Side-chain preferences of a nanobody directed at a LytTR-type domain

A surface that mixes helix, strand and loop poses a double chemical problem: a binder must cover its nonpolar patches while supplying partners for the backbone and side-chain groups that it cuts off from water. The site considered here, on an HTH LytTR-type domain-containing protein from Spirosomataceae, is of this kind, with tyrosine and leucine lying among serines and charged residues. All structures and all changes in binding described here are computed, and none has been checked by experiment.

Target sequence: MKKIRIGGHLFAQPKKLLRLEADVNYTHIYYKDGRYVYVATTLGKLESRLKEHGFYRVDRGTVVNVDSIKSYRKVGSCLKAKLSNDLEVNVSKRRVKAFLELSSALAS

Starting nanobody sequence: QVQLVESGGGLVQPGGRLRLSCAASGFTFPIALAQWYRQSPGTERELVAAIIYEDDFTDYGDSVKGRFTISRDNAKTTVYLEMNSLKPEDTATYYCSARAPYEAYWGRGTQVTVSS

Structure prediction before any mutation:
């Protein structure tokens, strides 16, 4: 079972993570089961470690697990994605096309 | 068991038209996104068209805008790609992809060949 390091001696299985939110040089990490951890690893570093595990950075401060998106809707030039816990995240205009392409690439 | 089955490919002359179908079955959750991709030998897979089921928003690759149309049926079981003004450069294997929560699948593809 693949694990990645999320901070210090903490490890996580990517498939159990829901989303990550930046807080300057710290990151809020939310699990699909409702668990939460706060780590001293930047969102950018975690994004890099999660890149091959179906995560996508939807804006400056948010990385989401694409497998947990249950619906999409277009709002102006941006996209809103609803996660499995009904939270909506905004996909910025410049990221919309790549976000949709990534959603299909993870189908294999 | 999830299946995506493409049909409607074939040989057609330049300037011709084809309609591809992708029949979807077996998804546990409602489909949220469907797409058509294409790939020629020696090239990377290219996005052709996308449709978001919630609001029927569509988007297209630059090379097919104005010539191709993605749509779906009212029962949301079939996705279509209407291809008009076909060019030799459109020759490729066309793949349907569909995505729902925790489920994402590709079809096996259908060949489109545009040649004199």
């Amino acid at each position: 079972m693949k694990k990645i390091r999320i901070g210090g001696h903490l490890f996580a299985q990517p498939k159990k993570l829901l989303r990550l939110e930046a807080d300057v040089n710290y990151t809020h990490i939310y699990y699909k089961d409702g668990r939460y951890v706060y780590v001293a690893t930047t969102l950018g570093k975690l994004e890099s470690r999660l890149k091959e595990h179906g995560f996508y950075r939807v804006d400056r401060g948010t990385v989401v697990n694409v497998d947990s998106i249950k619906s999409y809707r277009k709002v102006g030039s941006c996209l809103k994605a609803k996660l499995s816990n009904d939270l909506e995240v905004n996909v910025s205009k410049r990221r919309v096309k790549a976000f949709l392409e990534l959603s299909s690439a993870l189908a294999s | 068991q999830v299946q995506l089955v493409e049909s409607g490919g074939g040989l057609v002359q330049p300037g011709g038209r084809l309609r591809l179908s992708c029949a979807a079955s077996g998804f546990t959750f409602p489909i949220a996104l469907a797409q058509w991709y294409r790939q020629s030998p020696g090239t990377e897979r290219e996005l052709v068209a996308a449709i978001i089921y919630e609001d029927d928003f569509t988007d297209y690759g630059d090379s097919v805008k104005g010539r191709f149309t993605i749509s779906r049926d009212n029962a949301k079981t079939t996705v279509y790609l209407e291809m008009n003004s076909l060019k030799p450069e459109d020759t490729a294997t066309y793949y349907c992809s569909a995505r729902a929560p925790y489920e994402a699948y590709w079809g096996r593809g259908t060949q489109v060949t545009v040649s004199s």

Residues are numbered sequentially along each chain, without an antibody numbering scheme. At the outset, the nanobody's CDR1 and CDR2 meet the target strand carrying Tyr72 and Lys74, CDR3 reaches target Val66 to Lys70, and framework residues lie along the target helix bearing Glu101 and Ser104. Every mutation is in the nanobody. Each candidate is compared with the reference, the best design up to that point, which is initially the starting sequence.

Tyr102Gly, in CDR3, is predicted to destabilize the complex. The tyrosine rests against target Asp67 and Ser68, hydrogen-bonds to target Ser84 and pairs its backbone with that of Asp67. Glycine removes the ring and makes the loop more flexible, either of which might matter, but the candidate cannot be placed reliably on the target. The reference is kept.

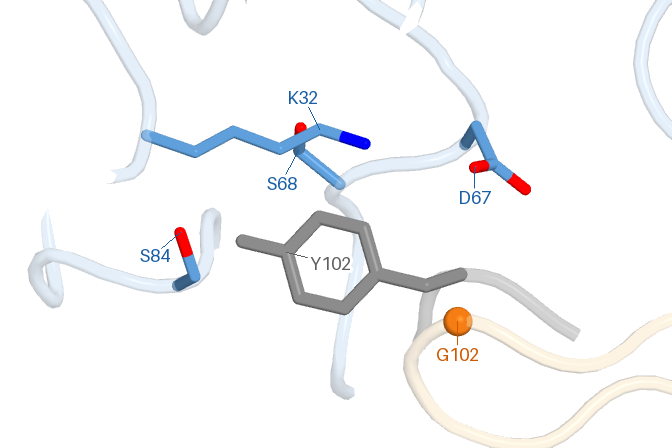
Tyr102Gly beside target Lys32, Asp67, Ser68 and Ser84, with the old side chain gray, the new one orange and target residues blue. Each close-up shows one of several predicted models, with close polar atoms joined by dashes; some don't hold up in repeat predictions, and the text doesn't count them.

Phe29Ser, in CDR1, leaves predicted affinity essentially unchanged. Neither residue touches the target consistently, which may be why exchanging a ring for a hydroxyl matters so little. Elsewhere, nanobody Tyr37 gains a hydrogen bond to target Ser104 and nanobody Tyr102 settles against target Ser84, without net benefit. Phe29 stays.

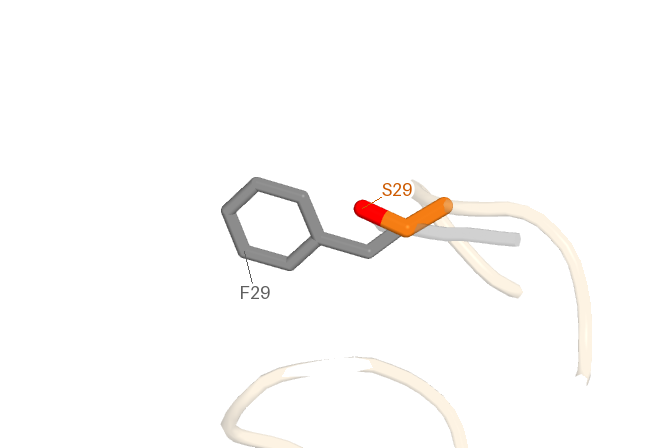
Phe29Ser, with no target residue near enough to be drawn.

With Asp55Gln, in CDR2, predicted affinity increases. The aspartate hydrogen-bonds to the backbone of target Lys74; glutamine preserves that bond and also lies against target Arg73 and Lys74. Its extra methylene probably lets it follow these long side chains, apparently outweighing the loss of a negative charge near basic residues. This candidate becomes the reference.

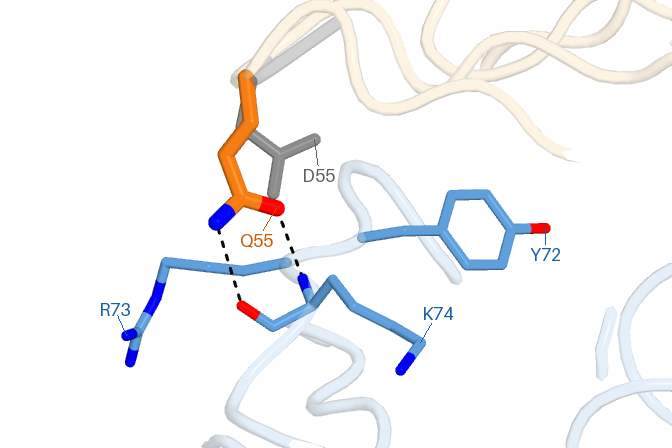
Asp55Gln with target Tyr72, Arg73 and Lys74.

Phe57His, also in CDR2, is predicted to destabilize the complex severely. The phenylalanine lies against target Lys74, whose hydrocarbon stem can suit a nonpolar ring. The smaller, more polar imidazole is presumably a poorer cover, although no dependable bound structure emerges to show this. Phe57 is retained.

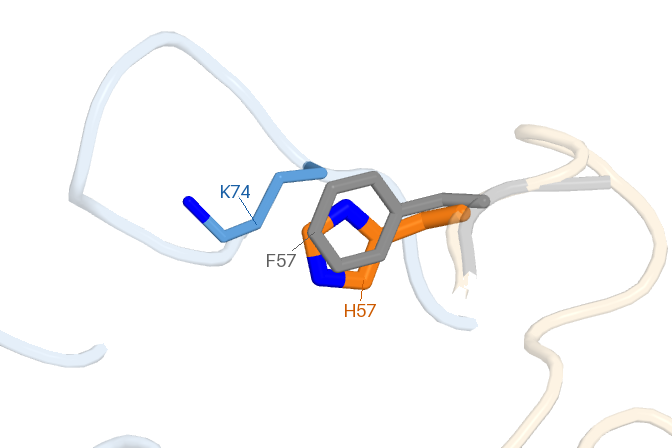
Phe57His, overlaid on the reference pose, next to target Lys74.

The CDR2 mutation Ile52Leu is predicted to stabilize the complex. Both isomers contact target Tyr72, and with leucine present, nanobody Arg99 gains a hydrogen bond to the backbone of target Asp67. Moving the branch point outward may improve the fit against the ring, though the contacts do not establish this. The reference now carries Asp55Gln+Ile52Leu.

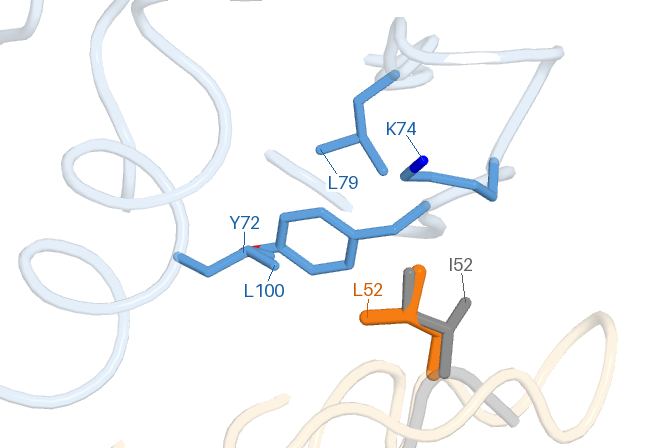
Ile52Leu among target Tyr72, Lys74, Leu79 and Leu100.

In this background, Tyr102Gly makes no appreciable difference to predicted affinity. Glycine gives up the tyrosine's contacts with target Lys32, Asp67, Ser68 and Ser84 but keeps the backbone hydrogen bond to Asp67. Since the same mutation was unfavorable earlier, the improved CDR2 may now compensate for the missing ring. With nothing gained, Tyr102 stays.

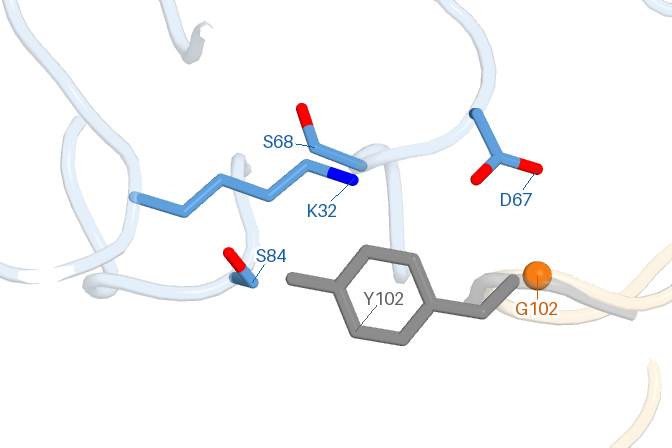
Tyr102Gly in the updated reference, with target Lys32, Asp67, Ser68 and Ser84.

For Tyr102Asp, predicted affinity decreases sharply, and the binding geometry becomes uncertain. Loss of the ring's contacts is an insufficient explanation, because glycine is tolerated in this same background. More plausibly, the new carboxylate is repelled by target Asp67, against which the tyrosine rests. The mutation is discarded.

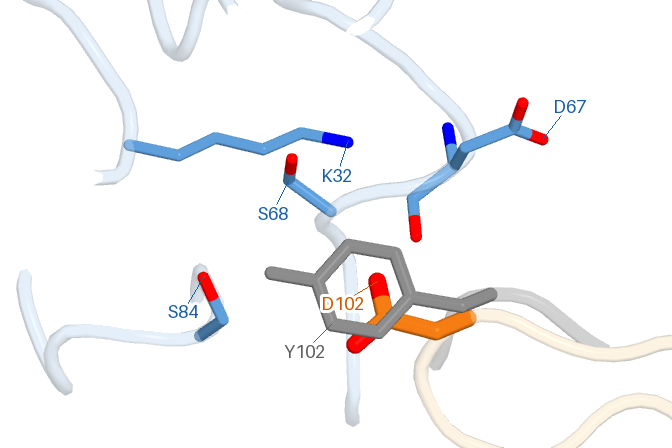
Tyr102Asp near target Lys32, Asp67, Ser68 and Ser84.

Phe57Arg is predicted to destabilize the complex greatly. It replaces the ring that covers target Lys74 with a positive charge beside another, and no convincing pose results. Together with the histidine candidate, this suggests that the position needs a nonpolar surface. The reference is unchanged.

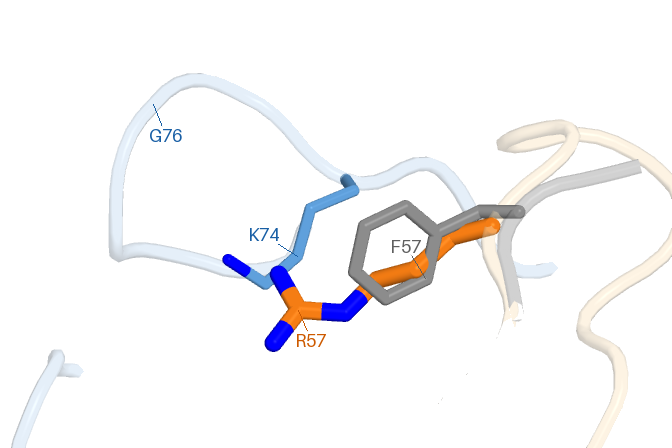
Phe57Arg, overlaid on the reference pose, with target Lys74 and Gly76.

Leu52Asp brings a large decrease in predicted affinity. Leucine supplies hydrocarbon contact to target Tyr72, whereas aspartate would have to shed water to occupy the same place, probably without a compensating partner. Its contacts cannot be assigned with confidence, and Leu52 remains.

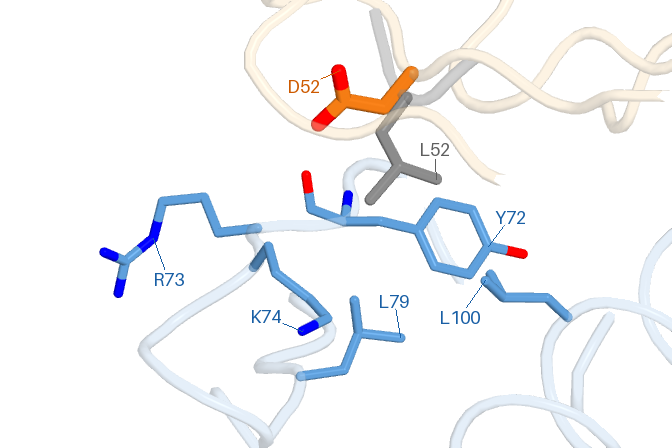
Leu52Asp, overlaid on the reference pose, among target Tyr72, Arg73, Lys74, Leu79 and Leu100.

Gln35Met, in CDR1, is strongly destabilizing in the prediction. The glutamine hydrogen-bonds to target Ser104 in the reference. Methionine is similar in length but lacks the amide, so the absence of a well-defined complex may reflect a polar group on the target helix left without its partner. Gln35 is kept.

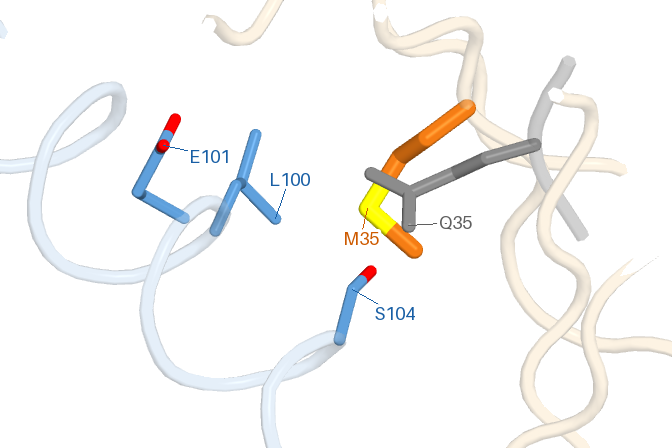
Gln35Met facing target Leu100, Glu101 and Ser104.

With Ala104Glu, in CDR3, predicted affinity decreases markedly and the nanobody has no settled position. The alanine hydrogen-bonds to target Ser108 through its backbone, which glutamate could also do, so that contact does not explain the result. A larger, charged side chain may fit poorly at the end of the target helix. The candidate is set aside.

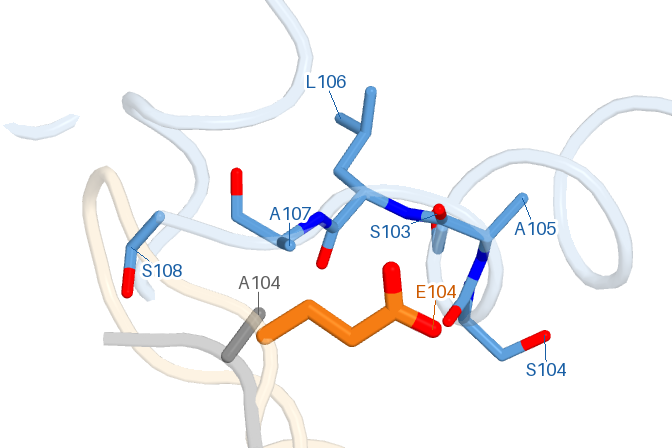
Ala104Glu, overlaid on the reference pose, beside target Ser103 to Ser108.

Glu54Asp, in CDR2, is predicted to destabilize the complex substantially. The glutamate hydrogen-bonds to target Ser71 and lies along target Arg73. Aspartate keeps the charge but is one methylene shorter, which points to reach as the likely requirement, although the candidate's own pose is unresolved. Glu54 stays.

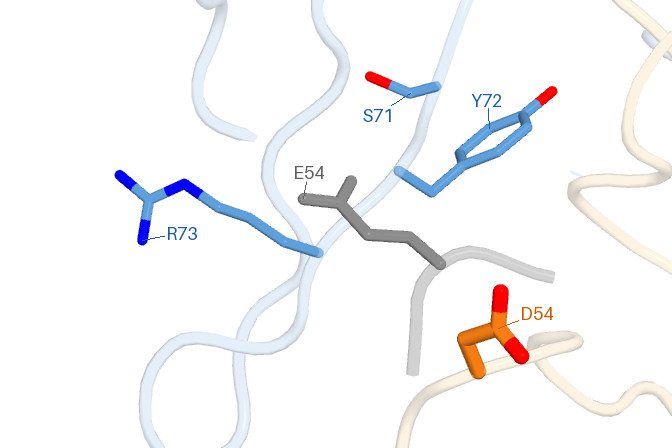
Glu54Asp with target Ser71, Tyr72 and Arg73.

Predicted affinity decreases steeply with Arg99Gln, in CDR3. The arginine hydrogen-bonds to the backbones of target Val66, Asp67 and Ile69 and to target Tyr72, while touching target Ser103. A shorter, neutral amide is unlikely to reproduce the guanidinium group's spread of donors, and no trustworthy arrangement is found. Arg99 is retained.

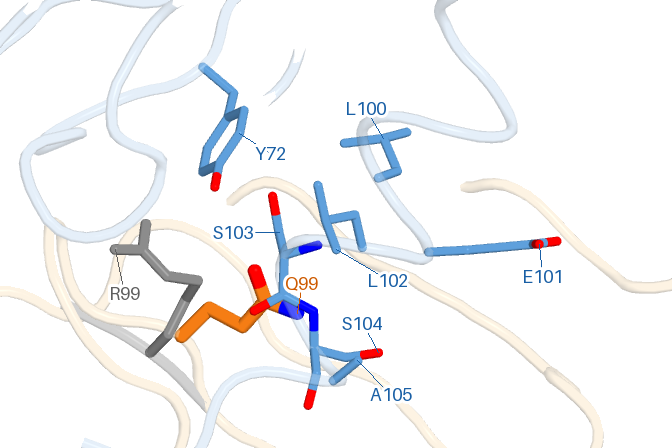
Arg99Gln, overlaid on the reference pose, near target Tyr72 and Leu100 to Ala105.

Leu33Phe, in CDR1, is predicted to destabilize the complex to a large degree. The leucine fits against target Tyr72 and Leu100. Phenylalanine is also hydrophobic, so its bulk and rigid shape are the probable difficulty, though the model is too uncertain to locate a clash. The reference stands.

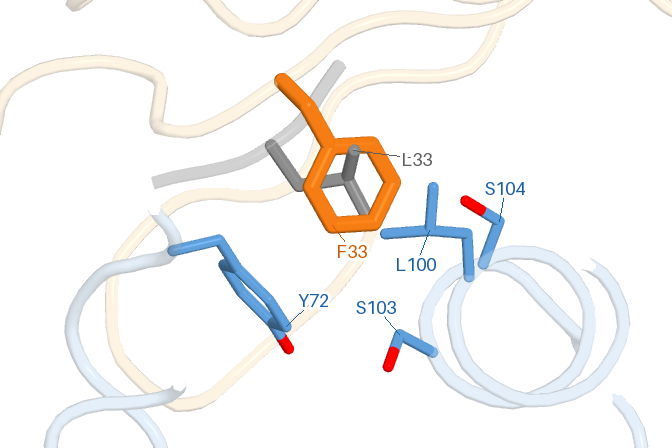
Leu33Phe among target Tyr72, Leu100, Ser103 and Ser104.

For Gln55Val, predicted affinity decreases greatly, with no reliable docking. Valine is too short to follow target Arg73 and Lys74 as glutamine does, and its side chain cannot hydrogen-bond to the Lys74 backbone. Aspartate and glutamine both make that bond, so polarity appears important here. Gln55 remains.

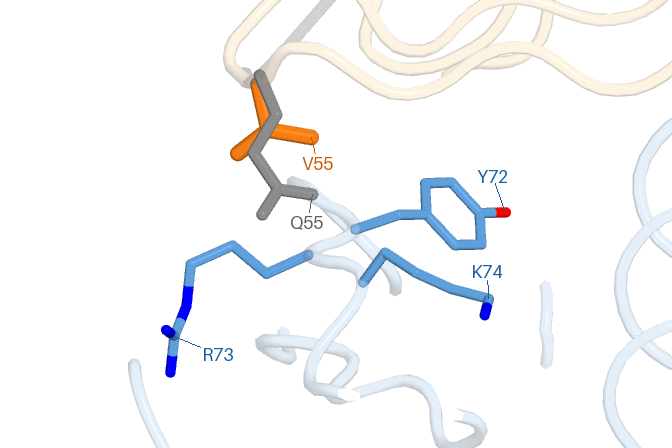
Gln55Val, overlaid on the reference pose, with target Tyr72, Arg73 and Lys74.

Glu54Ser is predicted to destabilize the complex heavily, leaving the pose undetermined. Serine can form hydrogen bonds, but probably cannot extend to target Ser71 or lie along target Arg73. Both shorter replacements thus fare poorly, with or without the charge, and Glu54 is kept.

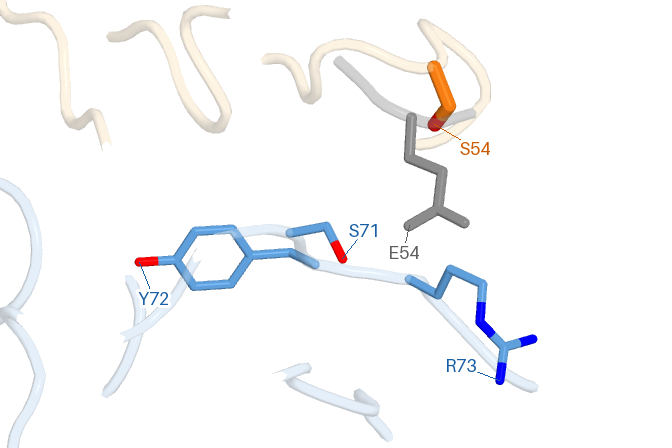
Glu54Ser, overlaid on the reference pose, near target Ser71, Tyr72 and Arg73.

With Ala50Leu, in CDR2, predicted affinity increases. Alanine makes no persistent contact, whereas leucine just grazes target Leu100 and may fill spare room beside it. Meanwhile, nanobody Arg99 gains a hydrogen bond to the backbone of target Ser103 and loses those to target Tyr72 and the Asp67 backbone. These small shifts only partly account for the gain. The candidate becomes the reference.

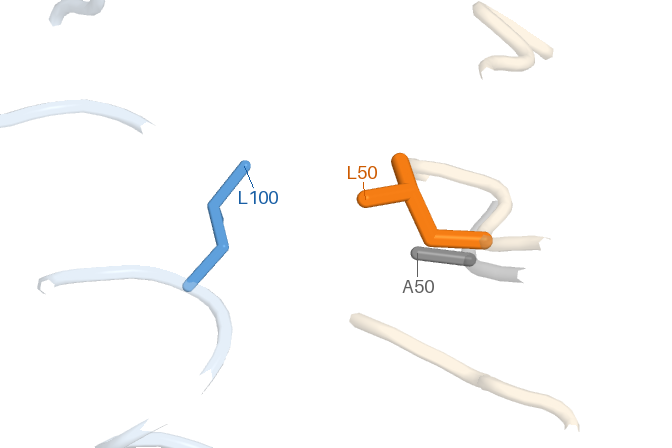
Ala50Leu next to target Leu100.

Ser97Met, in CDR3, is predicted to stabilize the complex. Serine hydrogen-bonds to target Ser104; methionine instead spreads across target Ser103, Ser104 and Ala107, whose small side chains plausibly leave room for a flexible nonpolar group. Nanobody Gln35 switches from target Ser104 to the Leu100 backbone, and nanobody Arg99 returns from the backbone of target Ser103 to that of Asp67. Nanobody Leu47 gains contact with target Glu101, while nanobody Leu33 loses contact with target Leu100. The mutation is carried forward.

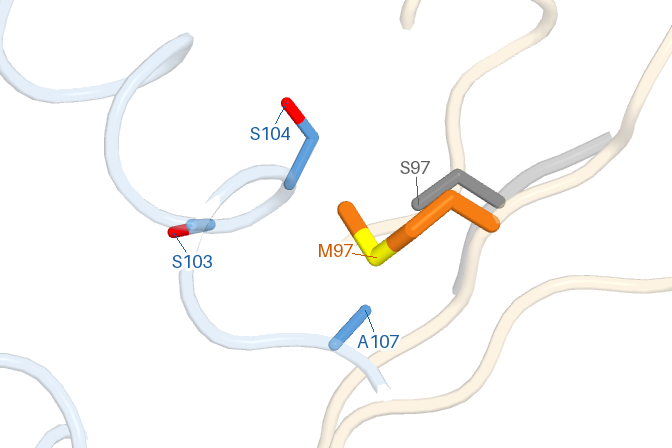
Ser97Met against target Ser103, Ser104 and Ala107.

Leu52Thr causes a large decrease in predicted affinity, and no clear binding mode is obtained. Leucine by now touches both target Tyr72 and Leu100. Threonine branches at the same carbon as the tolerated isoleucine, so its smaller size and hydroxyl are the likelier causes, consistent with the aspartate result. Leu52 stays.

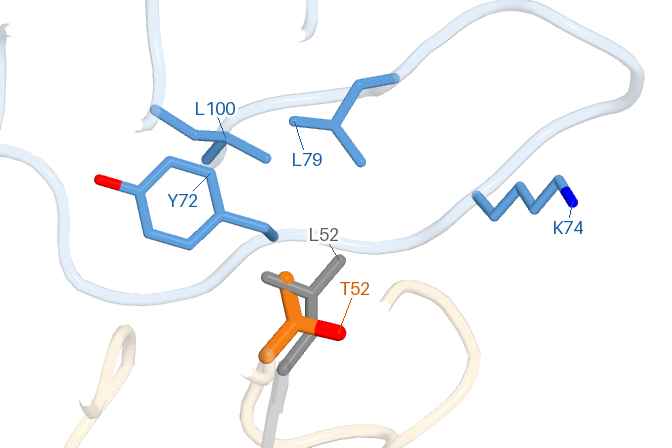
Leu52Thr among target Tyr72, Lys74, Leu79 and Leu100.

The best design overall is Ala50Leu+Ile52Leu+Asp55Gln+Ser97Met. Its predicted affinity is far higher than that of the starting nanobody, and its interface is modelled with confidence.

Final nanobody sequence: QVQLVESGGGLVQPGGRLRLSCAASGFTFPIALAQWYRQSPGTERELVALILYEQDFTDYGDSVKGRFTISRDNAKTTVYLEMNSLKPEDTATYYCMARAPYEAYWGRGTQVTVSS

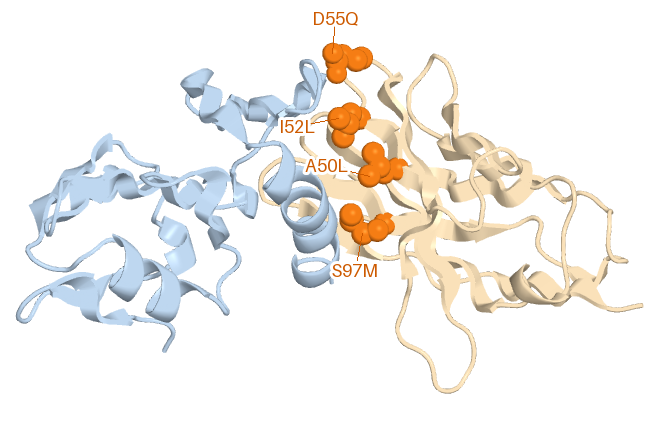
The final complex, with the target pale blue, the nanobody pale orange and the side chains that differ from the start as orange spheres.

For this target, the predictions favor aliphatic cover over its Tyr72 and Leu100, supplied by leucines at nanobody positions 33, 50 and 52, and a methionine at position 97 across the small residues of its terminal helix. Along the target strand from Ser71 to Lys74, they favor the long polar side chains of nanobody Glu54 and Gln55 and the nonpolar ring of Phe57. Nanobody Arg99 and Gln35 are preferred as hydrogen-bond partners for the target backbone around Val66 to Ile69 and at Leu100, respectively. The ring of nanobody Tyr102 appears dispensable once CDR2 is improved, and position 29 tolerates serine. The changes to avoid in the nanobody, according to the predictions, are polar or charged residues at 52 and 57, shorter side chains at 54 and 99, nonpolar replacements at 35 and 55, aromatic bulk at 33, and acidic groups at 102 and 104.